The target was Cu-Zn superoxide dismutase from Gammaproteobacteria.

Target sequence: MRNPTRSTVPALLVSATLISSSLAYANDSIDVDIYQATTEGRADALGAVTLEENEHGVLITTALNGLGPGPHGFHLHENPDCGPATKDGETTPAGAAGGHYDPDNTGSHKGPFSTEGHLGDLPRIHVGQEGKSEQTYLVPRLRMDDFRGRALVIHQGGDNYADEPQPLGGGGARVACGVVPGQ

Starting minibinder: QKLRKALIAVKIRVKDENGKEVPFFVFKGPDVIVSGPKVTKDKKGRLKIRLLVEFKDGKVRELEVKTPKKLSDEELKEYVKEKILKVVEKQ

Predicted complex (target, then binder):
């Protein structure tokens, strides 16, 4: 006459498992410190970019200063290193960040409206006459794990979201960079 | 390459006198990028909201939305959504 244990229902596990996924969604946020990129390495702090993951993608918020007015190319780069790199005797600010993040090996710069170009081709940022960028927008193609262990790079020029007439949207020189923590 | 409806997020970050944030919302809309906002709030709870709307052809439109009165969160979401959609229709 053994009575089996009736309290085998760990109500905590069921409720916690399903609801916890939604809560973790709402709280995933990273602040990325952005610095001036120079041939001598990182220089002045320019502010931050905040990344906030939600069920729709990642919200990007810029709180930047000290940039030239107008549109700037803004991309996720493959390596978590904002240091300069020298190639063929030419030193490139933030060259150690490598190229635009391209996990699917598309090999092309097509901007944020396309699904067939670099995944790291984010919407360009806009800088006002006082040198500030204060924007929030959604990037639905990316998850936070795409950003982790990469670099955010701001270019001197804009971005026409194509490889013509200039490669990589015509952004040119890298003027600011920030490393996205891997953890 | 397929034509896709975009997800448009509008994060309206205005803190009132007590530090409470105004809501943010997401909706399916035309394939544009909406960014900003810059928001001010008057003493009667009316908002002035400035957004940028970027189109695939690279054109950028600044949109200024003024609410006619203090709106509930649901009314605000619908009001702002309608104003964005009108700008896109006029492109």
């Amino acid at each position: 006459m053994r009575n089996p244990t009736r309290s085998t229902v760990p109500a905590l596990l069921v409720s916690a498992t399903l609801i916890s996924s939604s809560l973790a969604y709402a709280n995933d946020s990273i602040d990325v410190d952005i610095y001036q990129a120079t041939t001598e390495g990182r220089a002045d702090a320019l502010g931050a970019v905040t990344l906030e993951e939600n069920e729709h993608g990642v919200l990007i918020t810029t709180a930047l200063n000290g940039l030239g007015p107008g549109p700037h190319g803004f991309h996720l780069h493959e390596n978590p290193d904002c240091g300069p790199a020298t190639k063929d005797g030419e030193t490139t600010p933030a060259g150690a960040a490598g190229g635009h993040y391209d996990p699917d090996n598309t090999g092309s710069h097509k901007g944020p409206f396309s699904t067939e170009g670099h995944l790291g081709d984010l919407p360009r940022i806009h800088v006002g006459q006082e040198g500030k960028s204060e924007q929030t927008y959604l990037v639905p193609r990316l998850r936070m794990d795409d950003f982790r262990g990469r670099a955010l790079v701001i270019h001197q020029g804009g971005d026409n979201y194509a490889d013509e007439p200039q490669p990589l949207g015509g952004g040119g020189a890298r003027v600011a960079c920030g490393v996205v923590p891997g953890q | 390459q397929k034509l896709r409806k975009a997800l448009i997020a509008v994060k309206i970050r205005v803190k009132d006198e007590n530090g409470k944030e105004v809501p943010f919302f997401v909706f399916k809309g035309p394939d544009v990028i909406v960014s900003g906002p810059k928001v001010t709030k008057d003493k009667k709870g009316r908002l002035k909201i400035r957004l940028l709307v970027e189109f695939k052809d690279g054109k950028v439109r600044e949109l200024e939305v003024k609410t006619p009165k203090k709106l509930s969160d649901e009314e605000l979401k619908e009001y702002v959504k309608e104003k964005i959609l009108k700008v896109v229709e006029k492109q």

Nothing here was measured experimentally; structures and outcomes alike are computational predictions.

The first trial changed the binder's aspartate 31 to valine and glutamate 54 to isoleucine, and predicted binding was strongly disfavoured. Glu54, on strand 4, had formed a salt bridge with target Arg124 and a hydrogen bond with target Tyr161, neither of which isoleucine's hydrocarbon side chain can make. Loop position 31 only grazed target Phe113 before and after. The lost polar contacts were a plausible cause, although two residues changed and the binder also shifted.

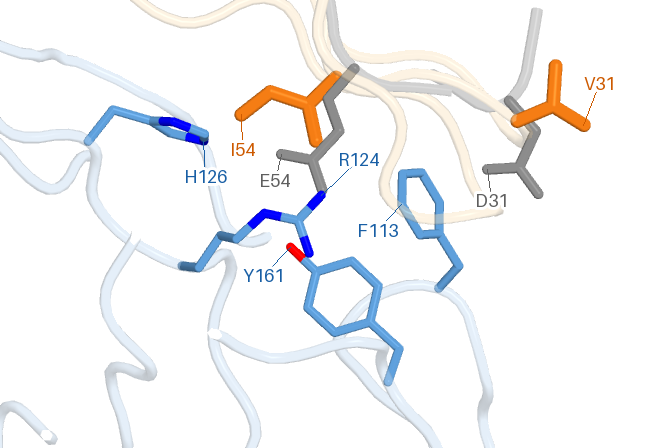
Glutamate 54 to isoleucine and aspartate 31 to valine, with old side chains in gray, new ones in orange, and target Phe113, Arg124, His126 and Tyr161 in blue. In every panel, a dashed line is a polar contact in that particular model; the text counts only contacts that most of the models share.

With alanine 9 to lysine and valine 32 to tryptophan, estimated affinity stayed close to that of the starting sequence, which remained the working design. On strand 1, Ala9 had rested against target Leu138, whereas lysine only brushed target His56. On strand 3, tryptophan made little more of target Phe113 than valine had. The binder shifted and traded contacts around strand 1, perhaps balancing gains against losses.

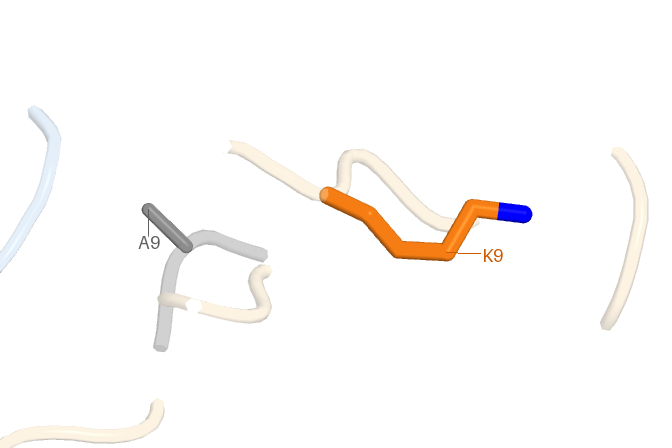
Alanine 9 to lysine, with the old binder laid onto the new pose and no target residue near enough to draw.

Modelling placed the next replacement, isoleucine 33 to arginine, below the working design. Ile33, on strand 3, had nestled against target Pro112, Phe113 and Pro123. In a shifted pose, arginine lost Pro112 but reached target Tyr137 and hydrogen-bonded to the backbone of target Arg124. This largely nonpolar patch seemed to suit a branched hydrocarbon better than a long, charged side chain, even one offering a hydrogen bond.

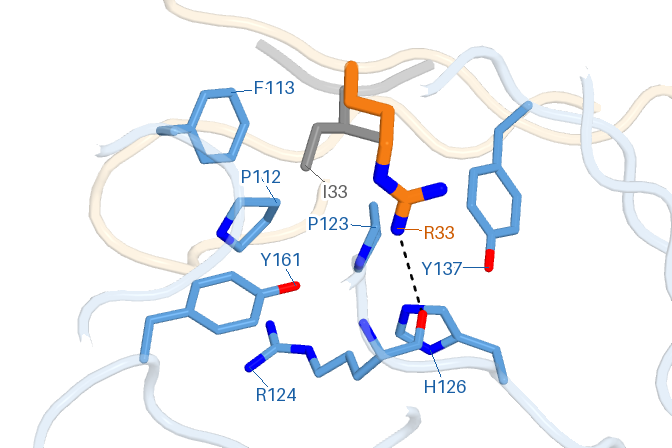
Isoleucine 33 to arginine, among target residues including Pro112, Phe113, Pro123, Arg124 and Tyr137.

For glycine 36 to isoleucine, the computed verdict was improved binding. This strand 3 position kept its backbone hydrogen bond to the backbone of target Thr136. The binder shifted, bringing its Ile8 and Val10 against target His56 and its Ile12 against target Leu59, while losing contacts that included its Lys11 salt bridge to target Glu52. Similar rearrangements had accompanied the earlier trials, so they hardly explained the gain. Isoleucine favours strand geometry far more than flexible glycine does and may have steadied the backbone pairing. It joined the working design.

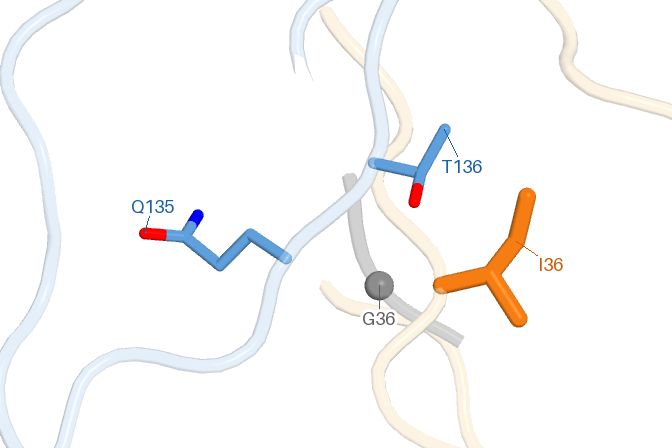
Glycine 36 to isoleucine, beside target Gln135 and Thr136.

The next trial changed glutamate 54 to serine. The predicted outcome was a decline. Serine lost both the salt bridge to target Arg124 and the hydrogen bond to target Tyr161, and only skimmed target His126. Polarity alone was apparently not enough without glutamate's reach and negative charge.

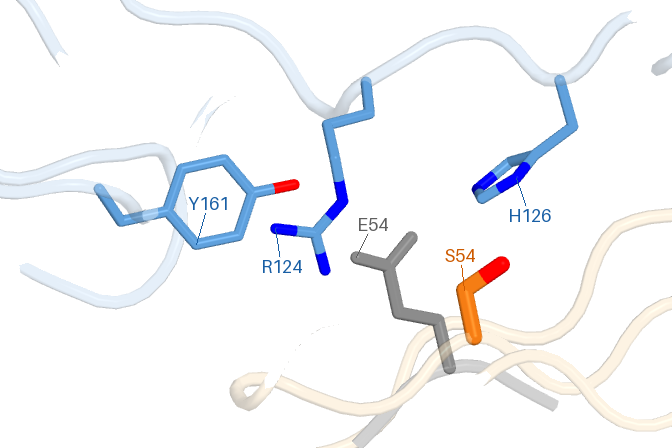
Glutamate 54 to serine, with target Arg124, His126 and Tyr161.

Under aspartate 31 to asparagine, the modelled interaction was essentially unaffected. Both residues made only glancing contact with target Phe113, suggesting that charge at this loop position mattered little. Aspartate stayed.

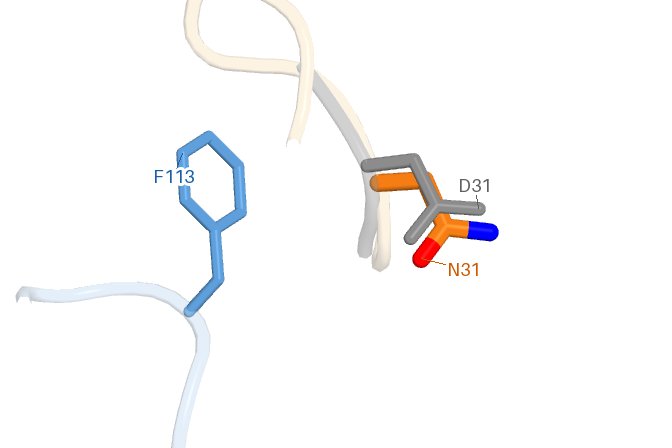
Aspartate 31 to asparagine, near target Phe113.

Valine 10 to isoleucine, together with arginine 61 to lysine, gave a lower estimated affinity than the working design. The larger residue at position 10 kept target His56 and added target Leu138, but binder Ile8 lost its contact with His56. Position 61, on strand 5, had no lasting contact with the target in either form. Crowding around strand 1 was possible, though this trial could not separate the replacements.

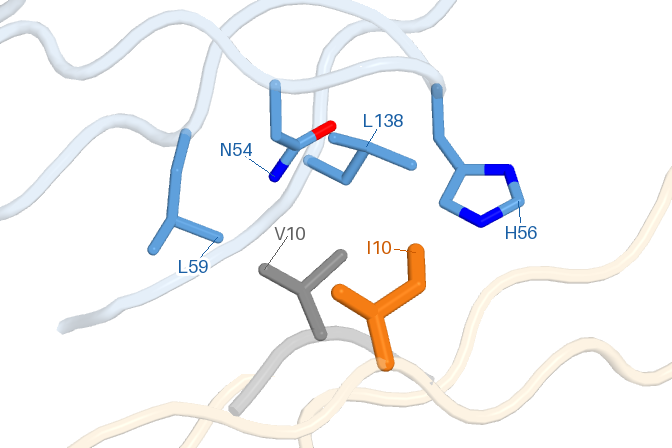
Valine 10 to isoleucine, with target Asn54, His56, Leu59 and Leu138.

The calculations put the pairing of alanine 9 to leucine and isoleucine 33 to valine far below the working design. Position 9 no longer engaged the target consistently, and leucine did not change that. Val33, one carbon smaller than isoleucine, retained target Phe113, Pro123 and Tyr137 but lost Pro112. Arginine had lost the same contact, hinting that filling this patch mattered, although Leu9 could have contributed to the drop.

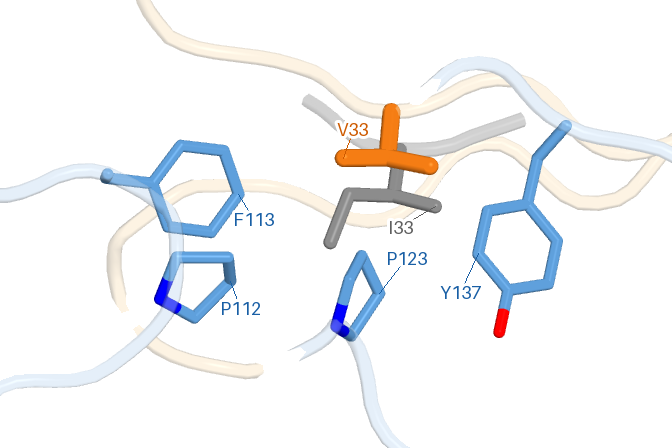
Isoleucine 33 to valine, with target Pro112, Phe113, Pro123 and Tyr137.

The verdict on valine 34 to lysine was much worse predicted binding. Val34, on strand 3, had only lightly touched target Thr136 and Tyr137. With lysine, the binder could not be placed reliably, leaving no new contacts to interpret. A flexible, charged residue may have unsettled a strand central to the interface.

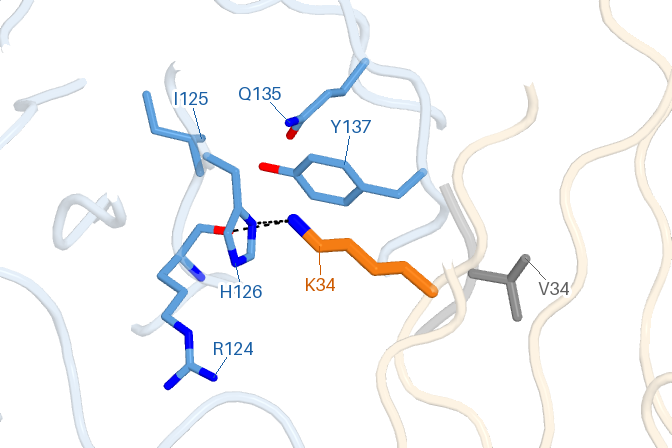
Valine 34 to lysine, with target Arg124, Ile125, His126, Gln135 and Tyr137.

Next came serine 35 to threonine and glutamate 54 to threonine. Computed binding declined. On strand 3, Thr35 lay against target Gln135 and Tyr137 but lacked serine's hydrogen bond to Gln135. Thr54 gave up the salt bridge to target Arg124 and the hydrogen bond to target Tyr161, and binder Ile33 lost touch with Tyr137. Any of these losses could have contributed.

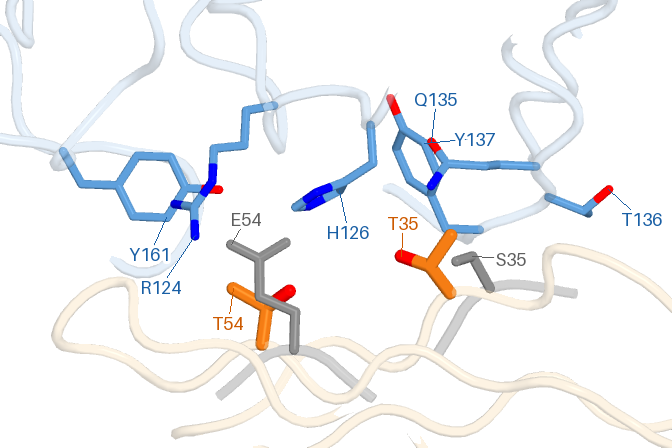
Glutamate 54 to threonine and serine 35 to threonine, with target residues including Arg124, Gln135, Tyr137 and Tyr161.

When serine 35 to threonine was combined with glycine 58 to tyrosine, the predicted interaction was about unchanged. Thr35 again lacked the hydrogen bond to target Gln135. On strand 5, Tyr58 preserved the backbone hydrogen bond to target Arg124 and added contact with target Asn160. Unless tyrosine was masking a cost, Thr35 was tolerable, which pointed to position 54 in the previous decline. Neither replacement was kept.

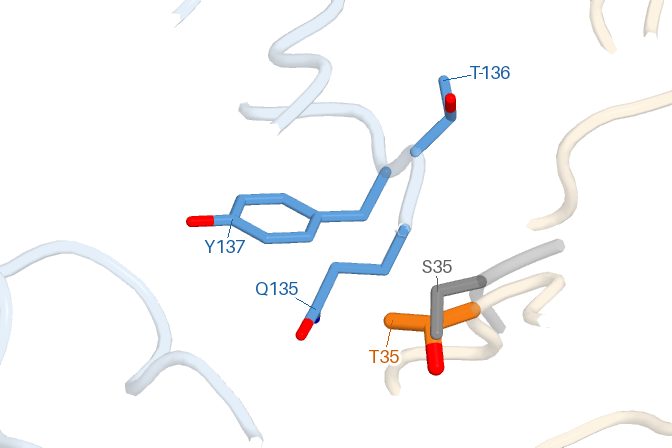
Serine 35 to threonine, beside target Gln135, Thr136 and Tyr137.

With lysine 28 to tyrosine and proline 37 to histidine, affinity was estimated to be far higher than that of the working design. On strand 2, Tyr28 met target Leu138 and Pro140 as lysine had, but an aromatic ring may have covered these nonpolar residues better. On strand 3, Pro37 had scarcely reached target Glu134, whereas histidine settled against target Gln135. Removing proline may also have allowed a more regular strand. Binder Val26 gained contact with target Leu138, while binder Ile8 left target His56. The credit could not be divided, and both replacements were carried forward.

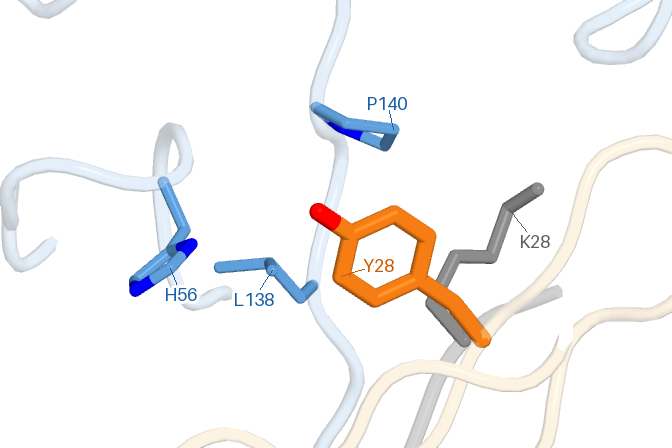
Lysine 28 to tyrosine, with target His56, Leu138 and Pro140.

Modelling placed lysine 56 to serine level with this new working design. Either loop residue leaned on target Phe113, so the contact apparently needed neither lysine's length nor its charge. Lysine was retained.

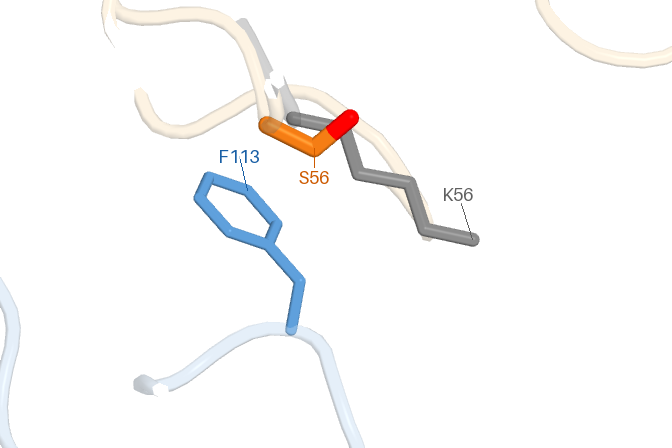
Lysine 56 to serine, beside target Phe113.

For aspartate 31 to glycine, predicted binding held steady, and the working design stood. The loop still just brushed target Phe113 with the side chain gone. Its tolerance of both glycine and asparagine suggested that the first trial's drop owed more to losing Glu54.

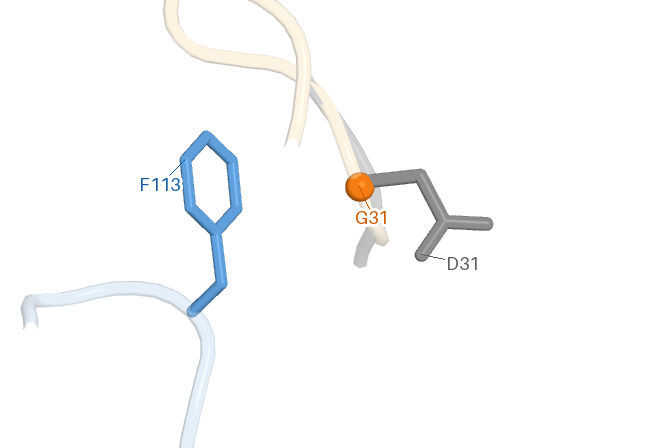
Aspartate 31 to glycine, near target Phe113.

Arginine 61 to lysine was then tried alone. The computed outcome was no appreciable change, and arginine stayed. Neither residue held a stable contact with the target. This implicated valine 10 to isoleucine in the earlier paired decline, although the working design had changed since.

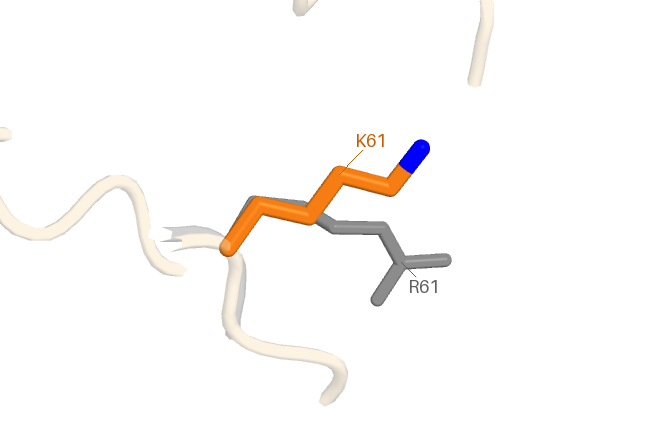
Arginine 61 to lysine, with no target residue near enough to draw.

The best design overall carried glycine 36 to isoleucine, lysine 28 to tyrosine and proline 37 to histidine. Its predicted binding was far better than that of the starting design, and its interface was modelled with confidence.

Final sequence: QKLRKALIAVKIRVKDENGKEVPFFVFYGPDVIVSIHKVTKDKKGRLKIRLLVEFKDGKVRELEVKTPKKLSDEELKEYVKEKILKVVEKQ

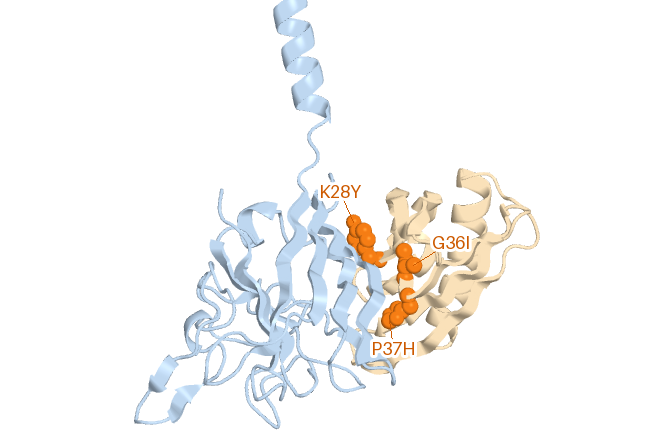
The whole final complex, with the target in pale blue, the binder in pale orange and the side chains that differ from the start as orange spheres.

Against this target, the predictions favoured a binder whose strand 3 paired with the backbone of target Thr136, with isoleucine preferred to glycine at position 36. Nonpolar contacts accompanied that pairing: binder Ile33 on the target patch of Pro112, Phe113, Pro123 and Tyr137, and binder Val10, Ile12 and Val26 around target His56, Leu59 and Leu138. Binder Tyr28 and His37 were favoured as a pair, the first over target Leu138 and Pro140 and the second against target Gln135. The best-supported polar anchor was binder Glu54, long and acidic enough to engage target Arg124 and Tyr161.

Binder positions 31, 56 and 61 tolerated the single replacements tried. The predictions argued against swapping Glu54 for a shorter, neutral residue or putting arginine at 33 or lysine at 34. Less certainly, they also argued against shrinking Ile33 or enlarging Val10.